User: The target is the succinate dehydrogenase flavoprotein subunit from Rhodobacterales.

Target sequence: MRILQAISVAFTLGACLQANDAAGTVARNTAKTVVNGVVAQKFIGVNAAPITDCVIDNASRGEIFEIAKAGATSVIPATVEIVTGIAPRPDTMHCISKNGLGLFT

Starting minibinder: DKIIAELEEIIKKSGKANRLIRLKDDGIVEFRKSDGTVFFQLVIKKEKHKKKLLKIFKKYLKKFLKEGASKKLFKKALIDILKLVFKAIKEDY

Structure prediction before any mutation:
């Protein structure tokens, strides 16, 4: 999500979208925490954040809200299915390989 | 145990990748940047996933010997390994 770009467009007249951007920001941050918890079981050591960011960056808004629900409850098999469905997308894999490895900067 | 030793031999034979991908004890695969710093580690403990990892390493060793090592070929190997890891996450959960 591009909160800065949405804010720029909306701020010409006092952004009626600010409440939606705030809810989206909370959901996105919560979803990052949830995705990090799901992947950390297999990605130990220095940092899983690039993987988490790439999954969230390639998720739809609806997928982000569904993942974020697990932050208020618990990770369930449906949560894992959403995350593992986003990860193999070509754009997600490209993002992970580019941002996560340094070898291909 | 035997699978890990076989993977270590395959990585050692690849030469150039030995410094960037290391197999550690307990089913941990370590990925390093070119400057030697650790980038991340993967945990692969189940034998069925270790067997799949061995197949991926054999596939890419064969390609390295045929085509020579390249960043493009290494990226393809990493993508296949990442796909295995996410499949393992789904299967293990």
């Amino acid at each position: 999500m591009r909160i800065l770009q949405a804010i720029s467009v909306a701020f010409t007249l006092g952004a009626c979208l600010q409440a939606n951007d705030a809810a989206g920001t909370v959901a996105r941050n919560t979803a990052k925490t949830v995705v990090n918890g799901v992947v950390a079981q297999k990605f130990i050591g220095v940092n899983a954040a690039p993987i988490t960011d790439c999954v969230i960056d390639n998720a739809s808004r609806g997928e982000i809200f569904e993942i974020a629900k697990a932050g208020a409850t618990s990770v369930i098999p449906a949560t894992v299915e959403i995350v593992t469905g986003i990860a193999p997308r070509p754009d997600t894999m490209h993002c992970i390989s580019k941002n996560g490895l340094g070898l291909f900067t | 145990d035997k699978i890990i030793a076989e993977l270590e031999e395959i990585i050692k034979k690849s030469g150039k990748a030995n410094r960037l991908i290391r197999l550690k004890d307990d089913g941990i695969v370590e990925f390093r940047k070119s400057d030697g710093t650790v980038f991340f580690q993967l945990v692969i403990k189940k034998e069925k996933h270790k067997k799949k990892l061995l197949k991926i390493f054999k596939k890419y060793l064969k390609k390295f010997l045929k085509e020579g090592a390249s960043k493009k070929l290494f990226k393809k190997a990493l993508i296949d390994i990442l796909k295995l890891v996410f499949k393992a996450i789904k299967e293990d959960y």

Reply: The structures are model-generated, and every binding effect is predicted from them rather than measured.

User: The binder's terminal Tyr93 rests against target Val75 and Val80. If we make Tyr93Glu, do we lose affinity?

Reply: Yes, predicted affinity falls, and the candidate has no reliable pose. Glutamate probably suits the two nonpolar valines less well than an aromatic ring does. The starting design remains the parent.

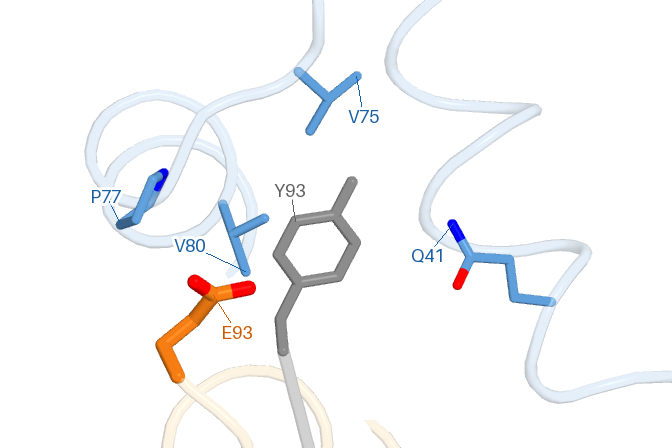
Tyr93Glu near target Val75 and Val80, with the old side chain gray, the new one orange and target residues blue. Throughout, dashed lines are the polar contacts of just the one model drawn; only those that persist from model to model count as bonds in the text.

User: Phe86, in the binder's third helix, touches target Val39, Ile51, Ala87, Met93 and Ile96. What happens to binding with Phe86Lys?

Reply: It is predicted to weaken, so the parent stays. The candidate cannot be placed with confidence, but burying a charge in such a hydrophobic patch is likely to be costly.

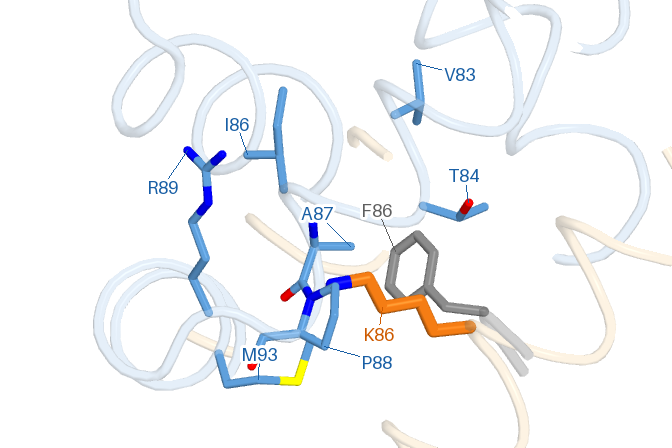
Phe86Lys laid onto the parent's pose, near target Thr84, Ala87 and Met93.

User: Lys63, in the binder's second helix, has no steady contact with the target. How do you rate Lys63Leu?

Reply: Most likely beneficial for predicted binding, and this candidate becomes the parent. Leu63 makes no steady contact either, and binder Phe86 loses touch with target Ile96, so the contacts don't explain the gain. Leucine may stabilize the binder's own helix.

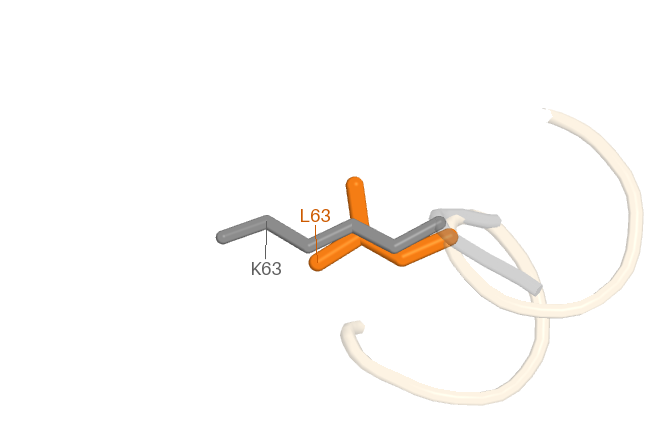
Lys63Leu, with no target residue close enough to draw.

User: Binder Phe39, on the third strand, touches target Gly100 and Leu101. On the third helix, Leu78 meets target Leu101, Leu103 and Phe104, and Lys90 meets target Glu81 and Thr84. Should I expect Phe39Ile+Leu78Phe+Lys90Ile to leave binding intact, or change it?

Reply: Expect a change for the worse, so the parent stays. No dependable pose emerges. Reshaping side chains may spoil a close fit even when the replacements are hydrophobic, but no single substitution can be blamed.

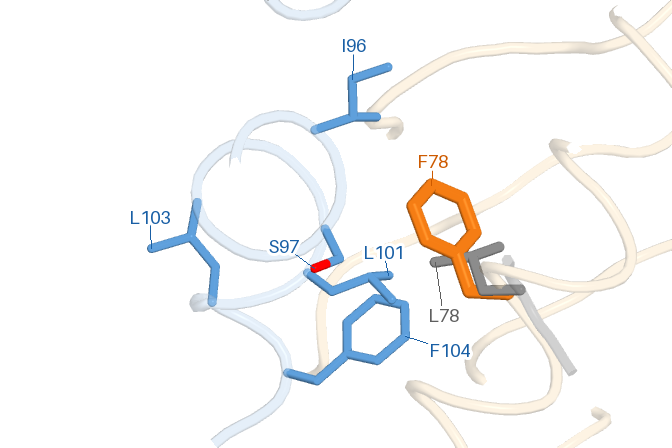
Leu78Phe near target Leu101, Leu103 and Phe104.

User: Does Lys90Tyr alone, at that position against target Glu81 and Thr84, strengthen binding?

Reply: No, predicted binding stays about the same, and the parent keeps Lys90. Tyrosine touches the same two residues, which suggests that lysine's charge is dispensable here. The pose shifts, with binder Phe40 trading target Phe43 for Val46 and Phe104.

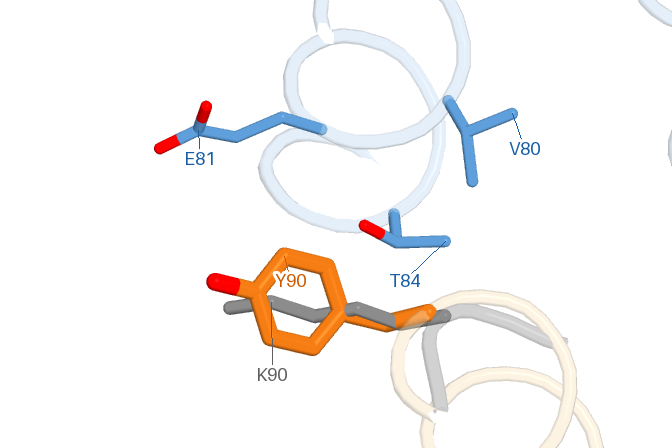
Lys90Tyr beside target Val80, Glu81 and Thr84.

User: Binder Phe39 lies against target Gly100 and Leu101. Binder Lys75 hydrogen-bonds to target His94 and touches Ser97 and Phe104, while binder Phe86 now meets target Val39, Phe43, Ala87 and Met93. Does Phe39Gln+Lys75Met+Phe86Leu give the target a stronger partner than the parent?

Reply: No, a weaker one by prediction, and it is dropped. Its placement is uncertain. It gives up two aromatic rings and a hydrogen-bond donor, any of which could matter.

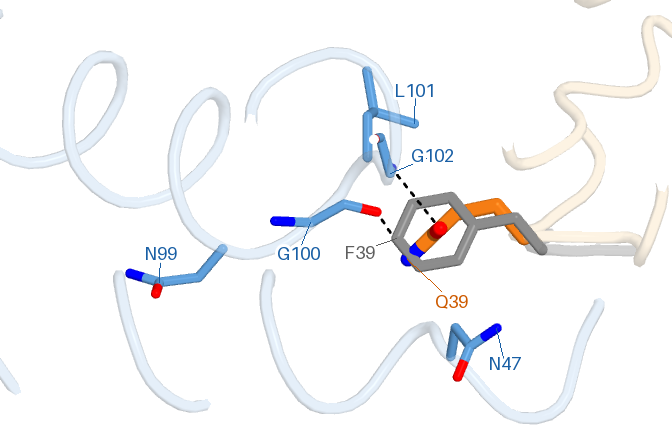
Phe39Gln near target Asn47, Gly100 and Leu101.

User: Leu42, on the binder's third strand, sits against target Phe43. If we make Leu42Tyr, do we lose affinity?

Reply: Yes, predicted affinity falls sharply, so Leu42 stays. There is no trustworthy pose to inspect, but tyrosine's larger ring and polar hydroxyl may not fit where leucine meets target Phe43.

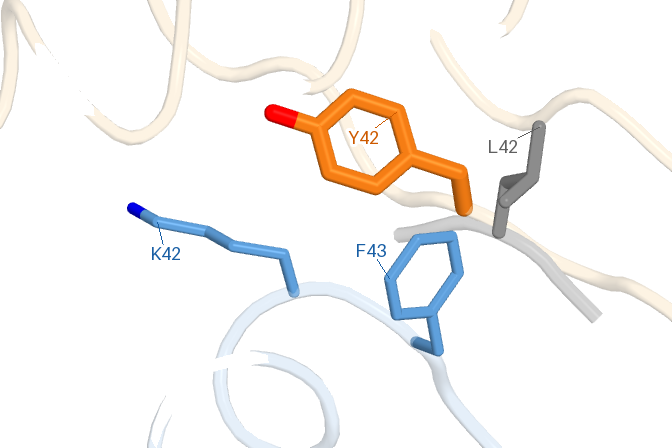
Leu42Tyr beside target Lys42 and Phe43.

User: In this parent, Tyr93 touches target Val75, Ile76 and Val80 and hydrogen-bonds to the Val75 backbone. What happens if we go with Tyr93Asp?

Reply: Modelled binding gets weaker, and the parent is unchanged. As with glutamate, no clear pose results. Both acids probably fail to replace the ring's cover of this nonpolar patch.

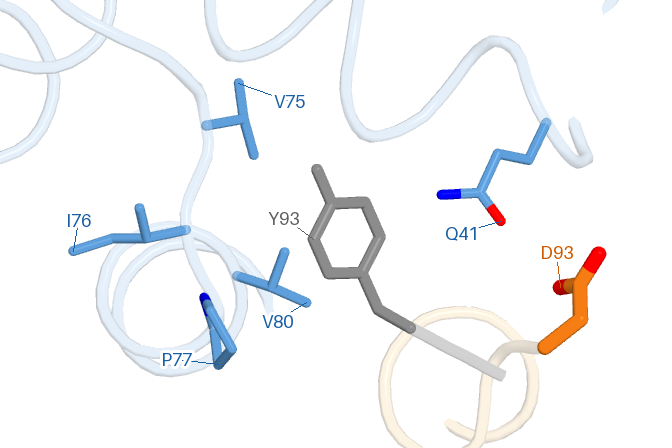
Tyr93Asp laid onto the parent's pose, near target Val75, Ile76 and Val80.

User: Binder Ala17, in a loop, has no steady target contact. In the third helix, Lys71 only grazes target Phe104 and Thr105, and Leu82 touches target Phe43, Met93 and Ile96. Rate Ala17Pro+Lys71Glu+Leu82Val.

Reply: Beneficial, the predictions suggest, and this is the new parent. Pro17 has no steady contact, Glu71 touches target Leu101, and the smaller Val82 keeps only target Ile96. The pose shifts: binder Phe39 and Phe40 both gain target Phe104, Phe40 trades target Phe43 for Val46, and binder Phe86 loses target Phe43 and Met93. The new seating may suit the strand's aromatic rings better, though the credit cannot be divided among the substitutions.

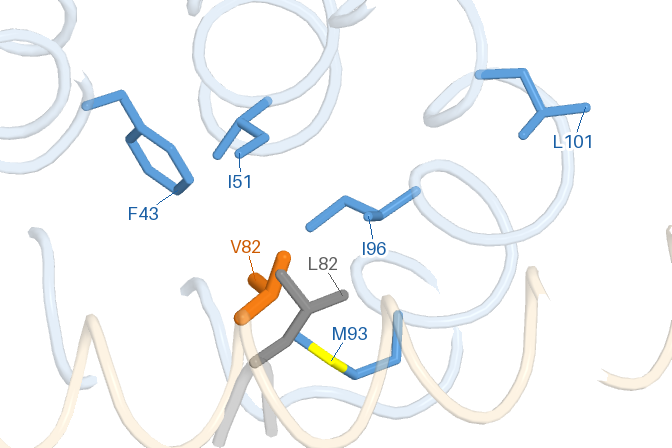
Leu82Val near target Phe43, Met93 and Ile96.

User: Binder Gln41 lies against target Ile44, and their backbones share a hydrogen bond. Should I expect Gln41Lys to leave binding intact, or change it?

Reply: Expect it to change for the worse, so the parent stands. Lys41 keeps both interactions, so its own contacts don't explain the loss. The binder's third helix may sit less snugly, since Lys75, Leu78 and Ile79 lose target Leu101, Leu103 and Ile96, respectively.

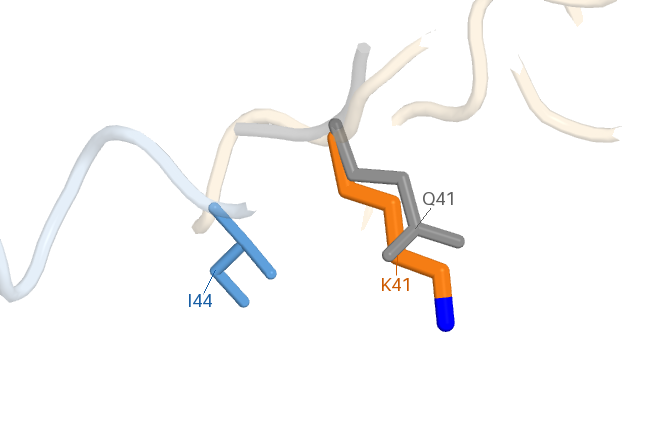
Gln41Lys beside target Ile44.

User: Binder Val43 pairs its backbone with that of target Lys42 and touches both Lys42 and Ile44. Does Val43Asn strengthen binding?

Reply: No, computed binding gets weaker, and Val43 stays. Asn43 holds no steady contact and the pose shifts, with binder Phe39 and Phe40 leaving target Phe104. Valine favors strands and offers a nonpolar surface, so asparagine probably undermines both the backbone pairing and the packing.

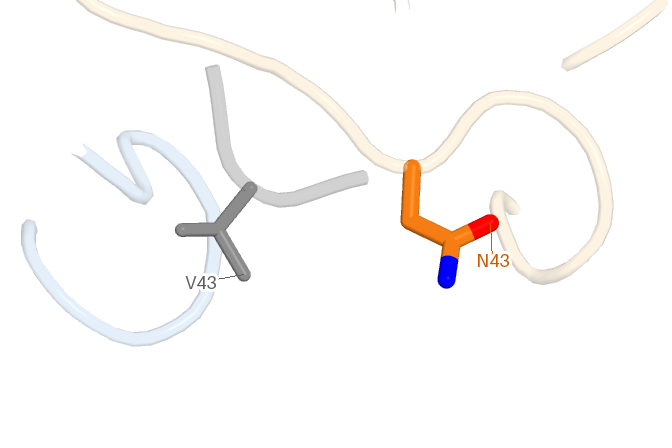
Val43Asn with the parent laid onto the new pose and no target residue close enough to draw.

User: The binder's loop residues Asp1 and Ile44 have no steady target contact, while its Gln41 pairs with and touches the target's Ile44. Could you check whether Asp1Ser+Gln41Lys+Ile44Leu makes a stronger partner than the parent?

Reply: Yes, a far stronger one by prediction, and it becomes the parent. Ser1 and Leu44 make no steady contacts, and Lys41 keeps only the backbone hydrogen bond. Binder Phe40 regains target Phe43, while binder Phe86 loses target Thr84. These changes hardly explain so large a gain. Since Gln41Lys alone is unfavorable, the benefit presumably needs one or both of its companions, perhaps with Leu44 adjusting the end of the strand.

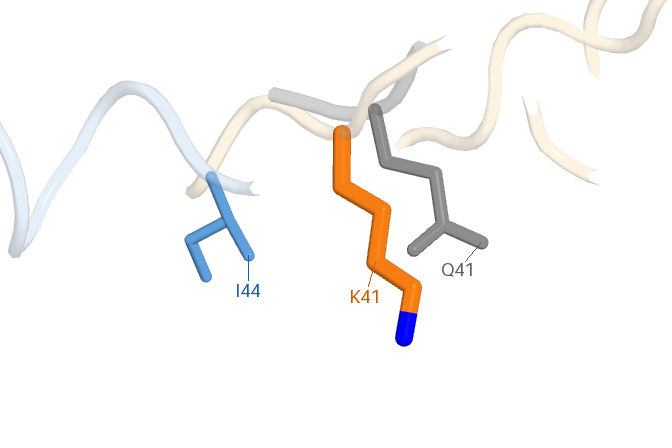
Gln41Lys beside target Ile44.

User: Binder Leu42 still rests on target Phe43. If we make Leu42Tyr in this parent, do we lose affinity?

Reply: Yes, predicted affinity again drops steeply, and leucine is kept. The pose is once more unresolved. The same result in two parents suggests that this spot has little tolerance for tyrosine's bulk or polarity.

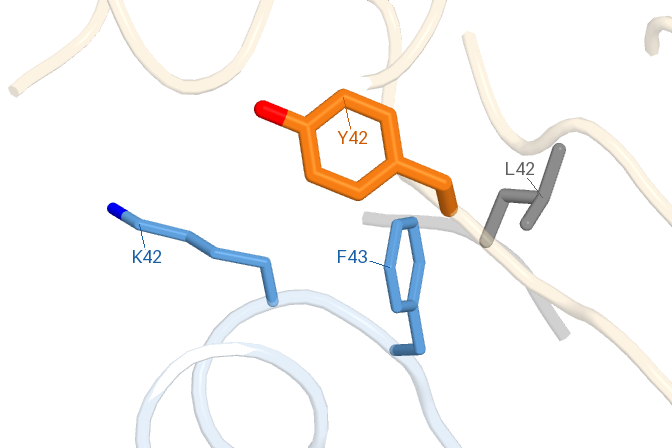
Leu42Tyr next to target Lys42 and Phe43.

User: Phe57, in the binder's second helix, makes no lasting target contact. What happens to binding with Phe57Val?

Reply: Nothing much; predicted binding is roughly unchanged, and the parent keeps Phe57. Valine also stays off the interface, which probably explains why the ring isn't missed.

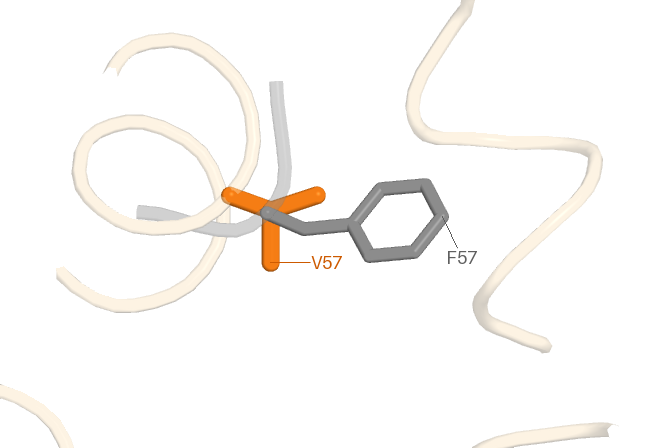
Phe57Val, with no target residue near enough to show.

User: Lys2, in the binder's first helix, also lacks a steady target contact. How would you rate Lys2Glu?

Reply: Most likely neutral for predicted binding, so it isn't carried forward. Glu2 finds no partner on the target either, so the charge here seems to matter little.

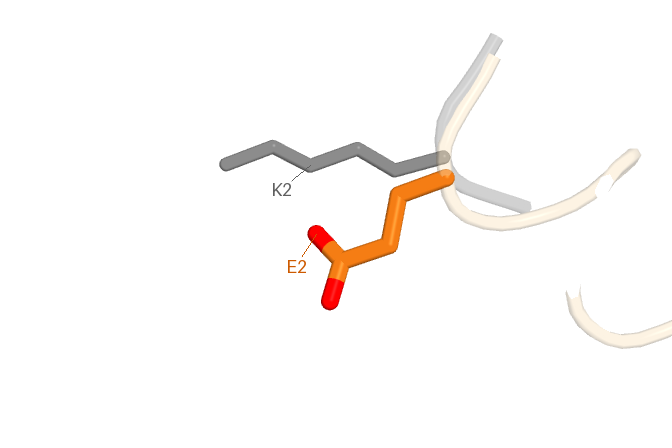
Lys2Glu, with no target residue close enough to draw.

User: Binder Ala5, in the first helix, and the loop residues Leu20 and Lys33 have no steady target contacts in this parent. Should I expect Ala5Asp+Leu20Val+Lys33Arg to leave binding intact, or change it?

Reply: Expect a large change for the worse, so the parent stays. None of the new residues engages the target, and the only contact change is that binder Phe86 gains target Val55, which doesn't account for the loss. Aspartate may destabilize the helix, or valine may disturb internal packing, but neither is tested alone.

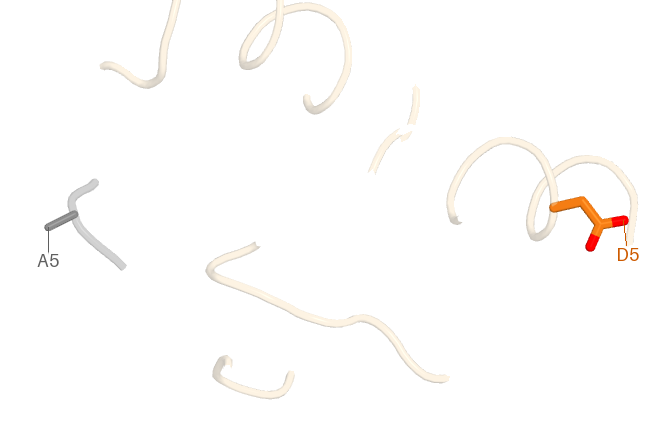
Ala5Asp with the parent laid onto the new pose and no target residue near enough to show.

User: Which design is best overall?

Reply: The one carrying Asp1Ser+Ala17Pro+Gln41Lys+Ile44Leu+Lys63Leu+Lys71Glu+Leu82Val. It is predicted to bind far better than the start, with a confidently modelled interface.

Final sequence: SKIIAELEEIIKKSGKPNRLIRLKDDGIVEFRKSDGTVFFKLVLKKEKHKKKLLKIFKKYLKLFLKEGASEKLFKKALIDIVKLVFKAIKEDY

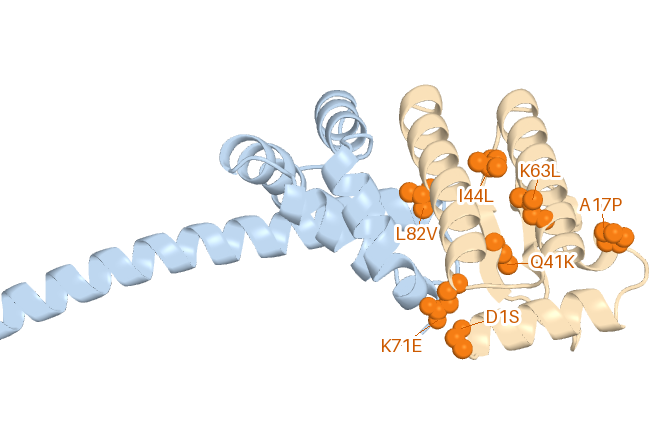
The final complex, with the target pale blue, the binder pale orange and side chains that differ from the start as orange spheres.

User: What does this target want from a binder?

Reply: The predictions favor a strand that pairs with the target's backbone, alongside a largely hydrophobic helix face. On the strand, binder positions 41 and 43 hydrogen-bond to target Ile44 and Lys42. Nonpolar valine is favored at 43 and leucine at 42, against target Phe43, while the rings of binder Phe39 and Phe40 meet target Phe104.

On the helix, binder Phe74, Leu78, Ile79 and Val82 cover nonpolar residues between target Met93 and Phe104, and binder Asp92 forms a salt bridge with target Lys42. The predictions favor keeping aromatic Phe86 against target Val39, Ile51 and Ala87, and Tyr93 against target Val75 and Val80. Binder position 90 accepts either lysine or tyrosine.

They disfavor lysine at binder position 86, acids at 93, asparagine at 43 and especially tyrosine at 42. Positions away from the interface can also move predicted binding either way, and a substitution that is unfavorable alone can belong to a favorable combination.